# Mutating a nanobody against a YtkA-like domain-containing protein

The target is a YtkA-like domain-containing protein from Actinomycetes.

Target sequence: MKVAGTRYTVTVLPADPVEVWVTSGRVEAVTLAAVMPSMGHARPPVGTVQADVGRFVAEEDMFAMDGVWELSITLSGAQGREVITFSAVIST

Starting nanobody, numbered sequentially along its chain: QVQLQESGGGLVQAGGSLRLSCAVSGITVSKSRMYWYRQAPGKQRELVAIILSNGETIYADSAKGRFTISRDNTKNTVYLQMDNLKPEDTAVYYCNALYKYGSYWGQGTQVTVSS

Computed backbone of the complex, before any changes:
């Protein structure tokens, strides 16, 4: 799933563990957040590990159930900090 | 102990086909996210294909239409069928597994495509 902000473009794999592939821009750190709008709860942000150049993998599961989730990706890098937010349908 | 062992590499003429295998022990392929990567001399390692635990597949643009990732869960083995091979496909091919947040790599198998 490709999503773009003003500074960074990423491909996101929205399944546990969530992966973020940075396709535009140089990124040093990625933090993930998710909320299920129907439940109204945001979980604490999840850190990532850079498993390969530009490939960031979540350190813990993010999705407790199937449904529509709103994901937020916080990217920090040479071009500054940006948050990209989008909705995804999650099935386990 | 987790072990990934690639096989099936070799020398092939352009336009030919190869099937790579990755035999896995210590973790369950059907519960893992499985990857094929490749690395040509002097280049960064690059993604080729992914098979998710639910069986969905994702391909890099360079592999679409020519390569097929698959698995046999009863043999705990992942495959990469490579068709219409080109000299630029020459690389060491690596199997990678992501299981429960652990990442495991095989030692690689050499694929050489001659013109």
């Amino acid at each position: 799933m490709k999503v773009a902000g003003t500074r960074y473009t990423v491909t996101v794999l929205p399944a546990d563990p969530v992966e973020v592939w940075v396709t535009s821009g140089r990124v040093e750190a990625v933090t993930l957040a998710a909320v299920m709008p129907s439940m109204g709860h945001a979980r604490p942000p999840v850190g990532t590990v850079q498993a390969d150049v530009g490939r960031f993998v979540a350190e813990e599961d993010m999705f407790a159930m199937d449904g529509v989730w709103e994901l937020s990706i916080t990217l920090s890098g040479a071009q500054g900090r940006e948050v990209i937010t989008f909705s995804a349908v999650i099935s386990t | 102990q987790v072990q990934l062992q690639e096989s099936g590499g070799g020398l092939v003429q352009a336009g030919g086909s190869l099937r790579l295998s990755c035999a896995v022990s210590g973790i369950t392929v059907s519960k893992s996210r499985m990857y094929w990567y490749r690395q040509a001399p002097g280049k960064q390692r690059e993604l080729v294909a992914i098979i998710l635990s639910n069986g969905e597949t994702i391909y890099a643009d360079s592999a679409k239409g020519r390569f097929t990732i698959s698995r046999d869960n009863t043999k705990n083995t992942v495959y990469l069928q490579m068709d219409n091979l080109k000299p630029e496909d020459t690389a060491v091919y690596y199997c990678n597994a992501l299981y429960k947040y652990g990442s495991y790599w095989g030692q690689g198998t050499q694929v050489t495509v001659s013109s």

All structures and binding outcomes here are predictions drawn from modeled interfaces, not measurements.

## Mutant 1: N96D

N96D, in the binder's CDR3, is predicted to be harmful. N96 only grazes target R55, and the aspartate version cannot be placed reliably on the target. An acid near an arginine looks attractive, so the contacts do not explain the loss. The starting design remains the baseline, the best design so far.

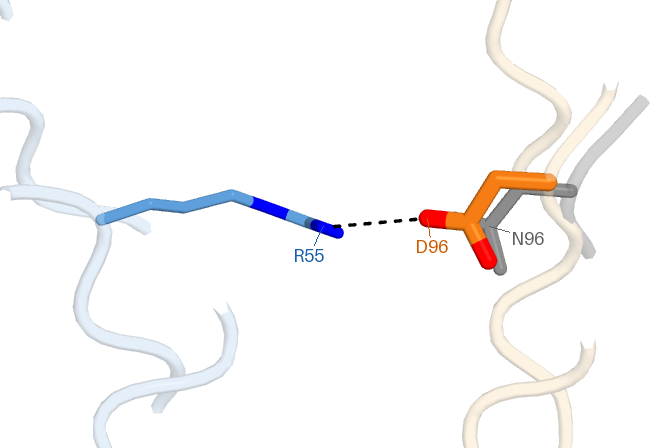
N96D beside target R55, with the old side chain in gray, the new one in orange and the target in blue. Dashes in these pictures mark polar contacts in a single prediction; a bond that most other predictions lack is treated as absent in the text.

## Mutant 2: G102K

With G102K in CDR3, the nanobody is predicted to bind better, and this becomes the baseline. Neither glycine nor lysine keeps a steady contact, but binder W105 now rests against target D52. The benefit may be indirect, perhaps because replacing glycine restricts the loop's shape.

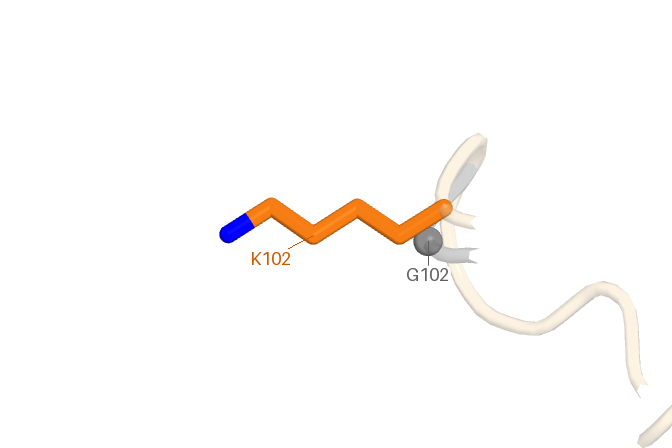
G102K, with the old binder laid onto the new pose and no target residue near enough to draw.

## Mutant 3: L52D

The CDR2 mutation L52D is predicted to be harmless but no improvement, so it is not kept. Leucine brushes target L13, and aspartate brushes L13 and A15. Binder L47 gains packing against target W21, as does binder L98 against target P17, while binder W105 leaves target D52. These shifts may cancel out.

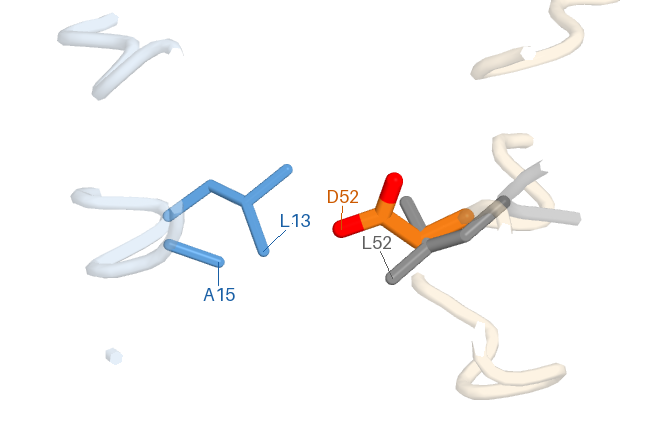
L52D with target L13 and A15.

## Mutant 4: I58V

I58V, also in CDR2, is predicted to be helpful and joins the baseline. Valine keeps isoleucine's branched, hydrophobic character with one less carbon. Both only skim target L13, so the contacts offer no clear reason for the gain.

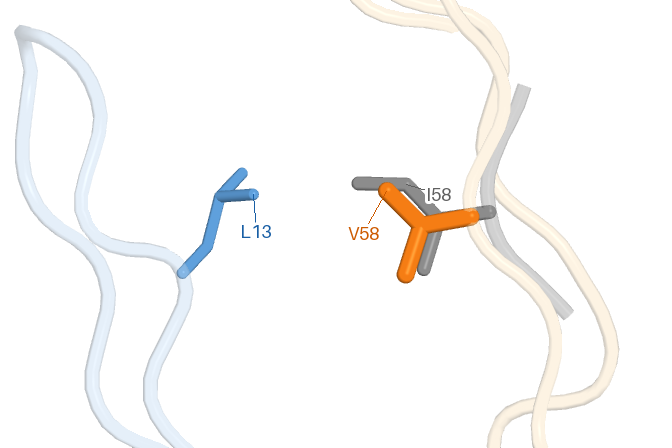
I58V next to target L13.

## Mutant 5: Y35H

Y35H, in CDR1, is predicted to bind far worse and is discarded. Y35 hydrogen-bonds to target E19 and R55 and lies against both, as well as W21. Histidine yields no dependable pose. Although it is aromatic and polar, it is probably too short to reach the same partners.

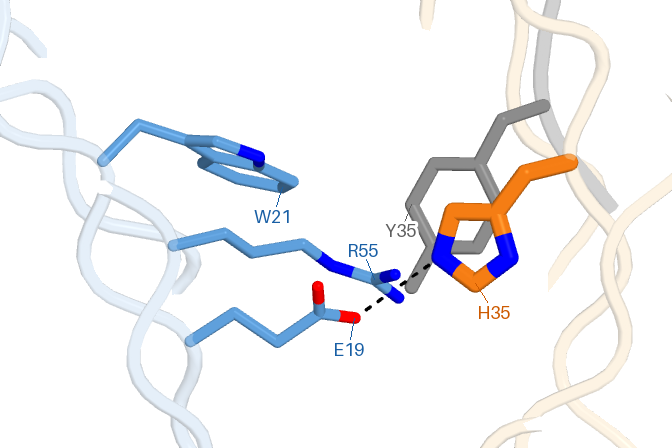
Y35H among target E19, W21 and R55.

## Mutant 6: L98E

In CDR3, L98E is predicted to be very harmful, so leucine stays. L98 sits against target E19 and V57, whereas the mutant has no trustworthy placement. Glutamate likely spoils the nonpolar contact and brings a negative charge close to target E19.

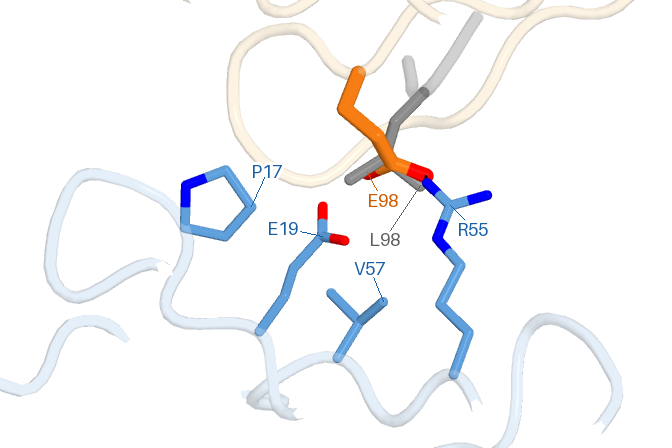
L98E with target P17, E19, R55 and V57.

## Mutant 7: R33G

The CDR1 mutant R33G is predicted to bind much worse, and the baseline stands. R33 forms a salt bridge with target E19, hydrogen-bonds to the backbone of A15, D16 and P17, and leans on L13 and P17. Glycine has no side chain for any of this, which plausibly explains why no convincing complex emerges.

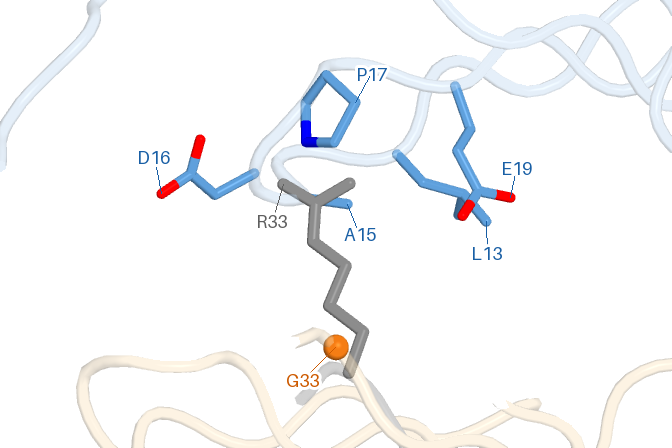
R33G facing target L13, A15, D16, P17 and E19.

## Mutant 8: R33P/L98P

Together, R33P/L98P are predicted to be strongly harmful, and neither is kept. The pair removes the arginine's network and the leucine's packing against target E19 and V57, leaving the pose uncertain. Prolines may also distort CDR1 and CDR3, but their separate effects are unknown.

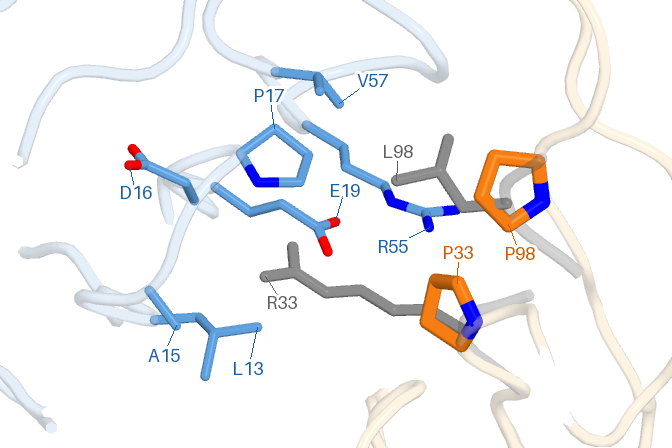
R33P/L98P laid onto the earlier pose, with target L13, A15, D16, P17, E19, R55 and V57.

## Mutant 9: Y35G

Y35G is predicted to bind far worse than the baseline and is dropped. Glycine lacks both the ring that meets target E19, W21 and R55 and the hydroxyl suited to bonding with the two charged residues. As with histidine, no reliable binding geometry results.

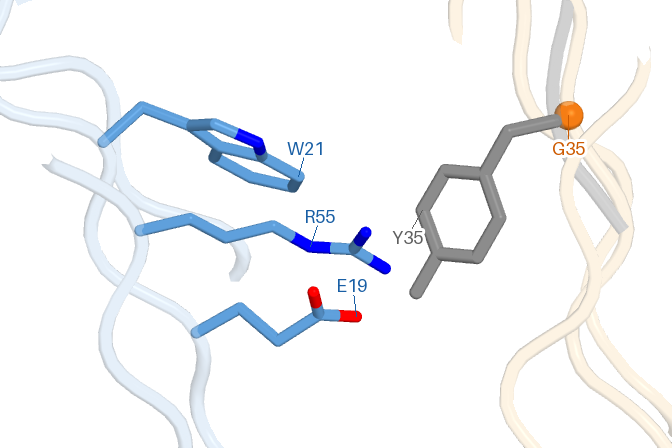
Y35G laid onto the earlier pose, with target E19, W21 and R55.

## Mutant 10: N96S/S103D

The CDR3 pair N96S/S103D is predicted to be helpful, and both mutations are carried forward. In the outgoing baseline, N96 hydrogen-bonds to target R55, while S103 touches target A51 and hydrogen-bonds to D52 and R55. Afterward, S96 has no lasting contact and D103 forms a salt bridge with target R55.

Elsewhere, binder R45 gains a salt bridge with target D52, and binder Y37 replaces Y35 against target W21. Binder R33 shifts its packing from target P17 to E19 and loses its bond to the D16 backbone. The new charge pairs may drive the gain, but this comparison cannot credit either mutation alone.

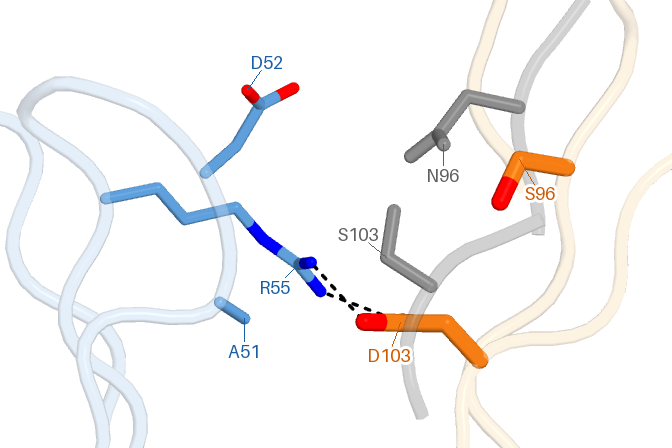
N96S/S103D near target A51, D52 and R55.

## Mutant 11: R33Q

With R33Q, the nanobody is predicted to bind much worse, so arginine is retained. R33 still contacts target L13, bonds to the A15 and P17 backbone and pairs with E19. Glutamine gives no credible pose, suggesting that hydrogen-bonding ability is insufficient without arginine's reach and charge.

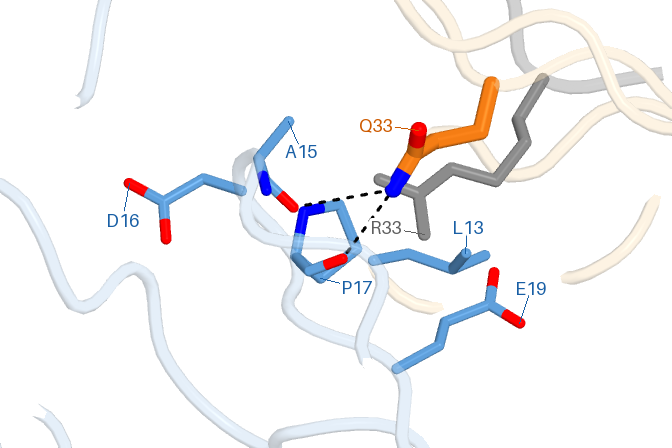
R33Q with target L13, A15, D16, P17 and E19.

## Mutant 12: L52D

On the current baseline, L52D is predicted to be helpful and is adopted. Where leucine only grazes target L13, the binder's new aspartate settles against it, and binder V58 does too. This mutation made no appreciable difference before I58V and N96S/S103D, so its value appears to depend on context. It forms no salt bridge and may instead let CDR2 seat more closely.

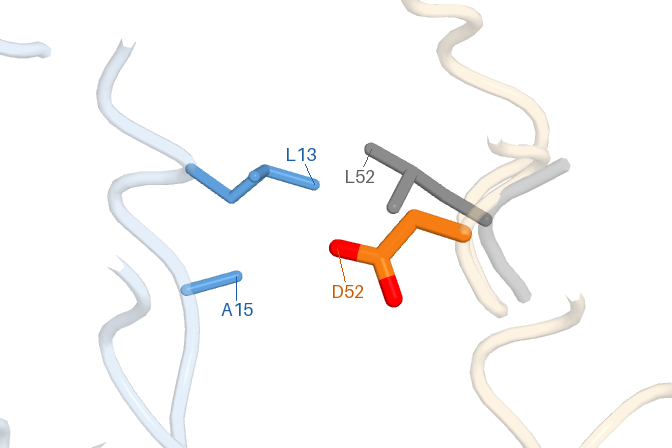
L52D beside target L13 and A15.

## Mutant 13: Y35L

Y35L is predicted to be very harmful and is rejected. Tyrosine's packing and hydrogen bonds with target E19 and R55 shrink to a glancing contact with R55. Binder Y37 leaves target W21 to hydrogen-bond with D52 and R55, and binder E56 bonds to the backbone of target M1. Salt bridges disappear between binder R45 and target D52 and between binder D61 and target K2. Hydrophobic bulk apparently cannot stand in for a ring with a polar tip.

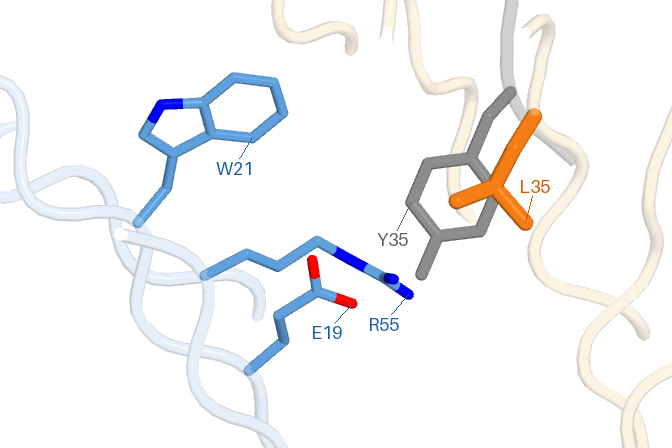
Y35L among target E19, W21 and R55.

## Mutant 14: Y101Q

The CDR3 mutant Y101Q is predicted to bind worse, leaving the baseline unchanged. Y101 lies against target P17, E59 and E60 and hydrogen-bonds to both the backbone and side chain of target D61. Glutamine bonds only to the backbone of target A58, probably a poor exchange for the ring's broad contact.

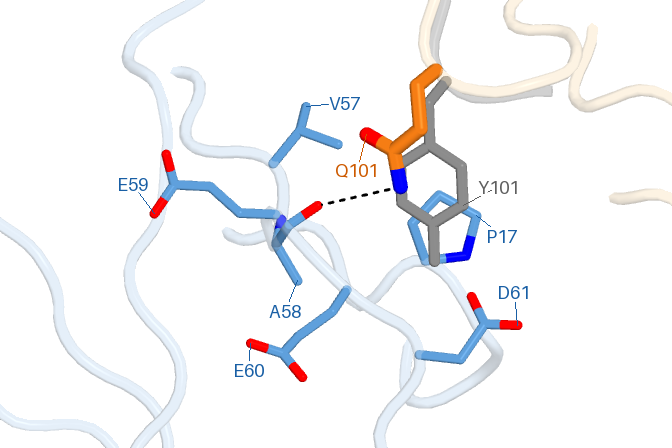
Y101Q with target P17 and V57 through D61.

## Mutant 15: D103N

D103N is predicted to be strongly harmful, so aspartate stays. Its salt bridge with target R55 gives way to faint contacts with A51 and R55. Binder Y37 moves from target W21 to D52 and R55, binder V58 moves from target L13 to W21, and binder D61 loses target K2. Because asparagine is nearly the same size as aspartate, charge is the likely difference.

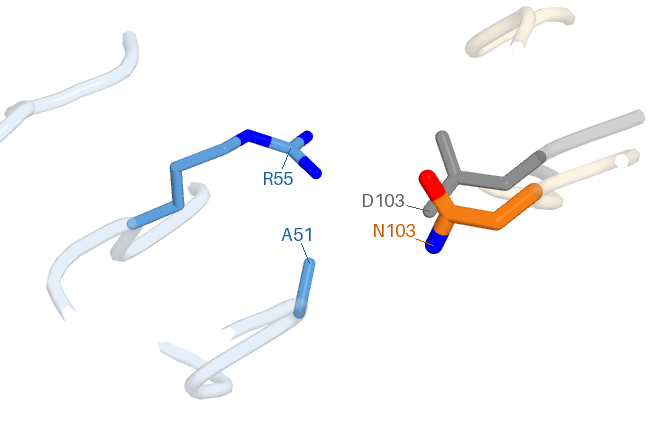
D103N near target A51 and R55.

## Mutant 16: Y101P

Y101P is predicted to bind worse and is set aside. Proline keeps none of tyrosine's contacts with target P17, E59, E60 or D61. Neighboring binder K100 picks up packing against target P17 and a salt bridge with target D61, but these seem insufficient to replace the aromatic ring.

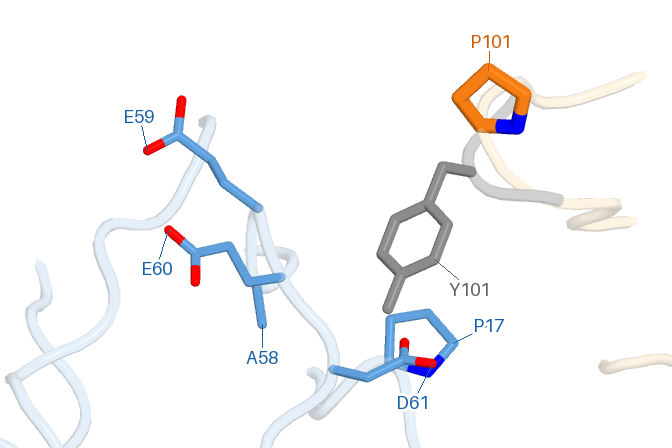
Y101P with target P17 and A58 through D61.

## Mutant 17: R33Y/D103E

The combination R33Y/D103E is predicted to be very harmful and is not kept. It alters the binder's salt-bridge partners for target E19 and R55, and the complex cannot be modeled with confidence. Other R33 replacements make the lost arginine a suspect, but the longer acid at 103 is not tested alone.

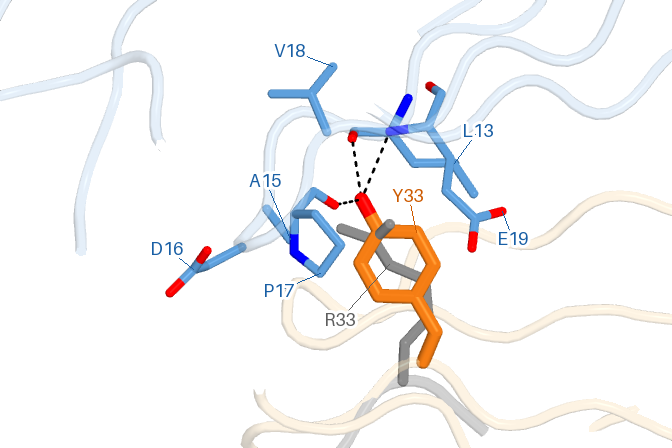
The R33Y mutation with target L13 and A15 through E19.

## Mutant 18: Y101H/D103R

Y101H/D103R is predicted to bind far worse, and the baseline holds. No reliable pose is found. Histidine offers a smaller ring to target P17, E59 and E60, while arginine puts a like charge where D103 paired with target R55. Repulsion is plausible, although either mutation could contribute.

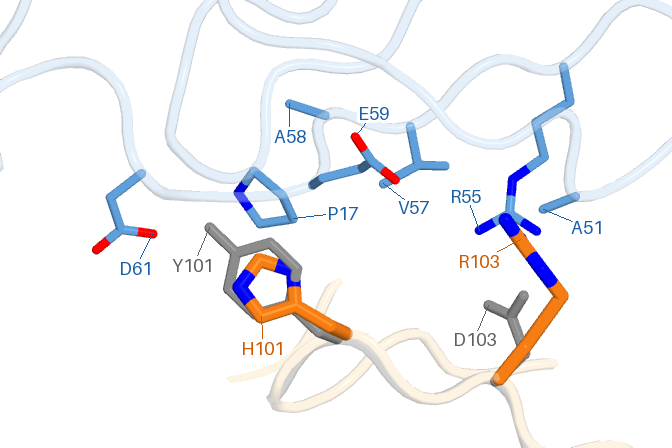
Y101H/D103R laid onto the earlier pose, with target P17, A51, R55, V57, A58, E59 and D61.

## Mutant 19: Y101F

Y101F is predicted to be harmless, with no gain, so the baseline keeps tyrosine. Phenylalanine preserves the packing against target P17, E59 and E60 but loses the hydrogen bonds to target D61. Alongside Y101Q and Y101P, this suggests that the ring matters more than the hydroxyl.

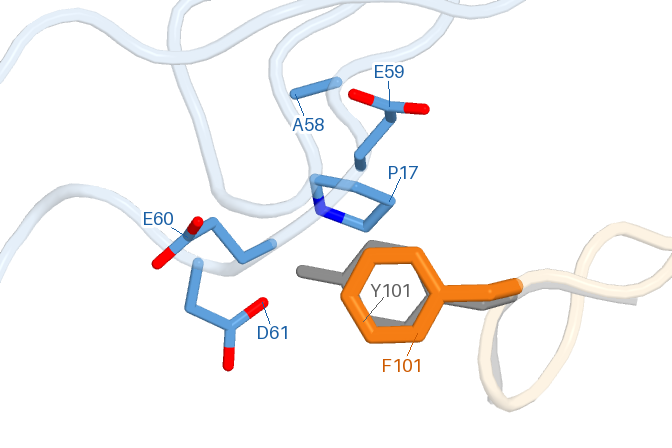
Y101F beside target P17 and A58 through D61.

## The final design

The best design is mutant 12, which carries L52D/I58V/N96S/G102K/S103D. It is predicted to bind far better than the starting nanobody, and its interface is modeled with confidence.

Final sequence: QVQLQESGGGLVQAGGSLRLSCAVSGITVSKSRMYWYRQAPGKQRELVAIIDSNGETVYADSAKGRFTISRDNTKNTVYLQMDNLKPEDTAVYYCSALYKYKDYWGQGTQVTVSS

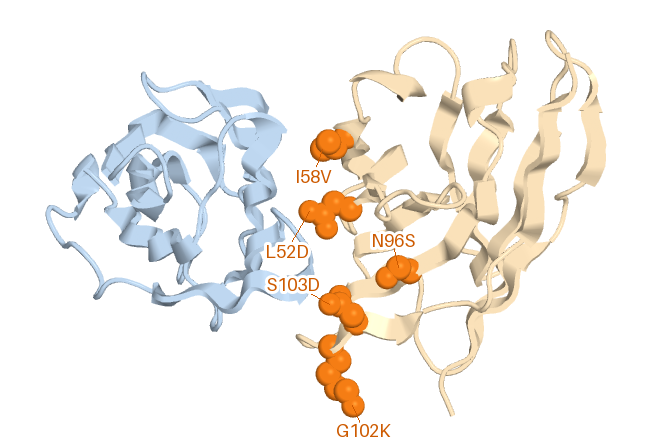
The final complex, with the target in pale blue, the binder in pale orange and the mutated side chains as orange spheres.

## What this target wants from a binder

The predictions favor an interface built around target E19 and R55. Binder position 33 calls for arginine, which pairs with E19 and bonds to the nearby loop backbone. Position 35 calls for tyrosine, which spans both charged residues, and position 103 for aspartate opposite R55.

Around this center, the models favor an aromatic ring, tyrosine or phenylalanine, at binder position 101 and the nonpolar leucine at 98. Binder Y37, L47 and I50 cover target W21, while binder I50, D52 and V58 meet target L13. Framework salt bridges link binder R45 to target D52 and binder D61 to target K2, though neither is tested directly. Modest substitutions in CDR2 and lysine at 102 can help in ways the contacts only partly explain.

The predictions argue against replacing binder R33 or Y35, putting an acid at 96 or 98, removing the negative charge at 103, or giving up the aromatic ring at 101.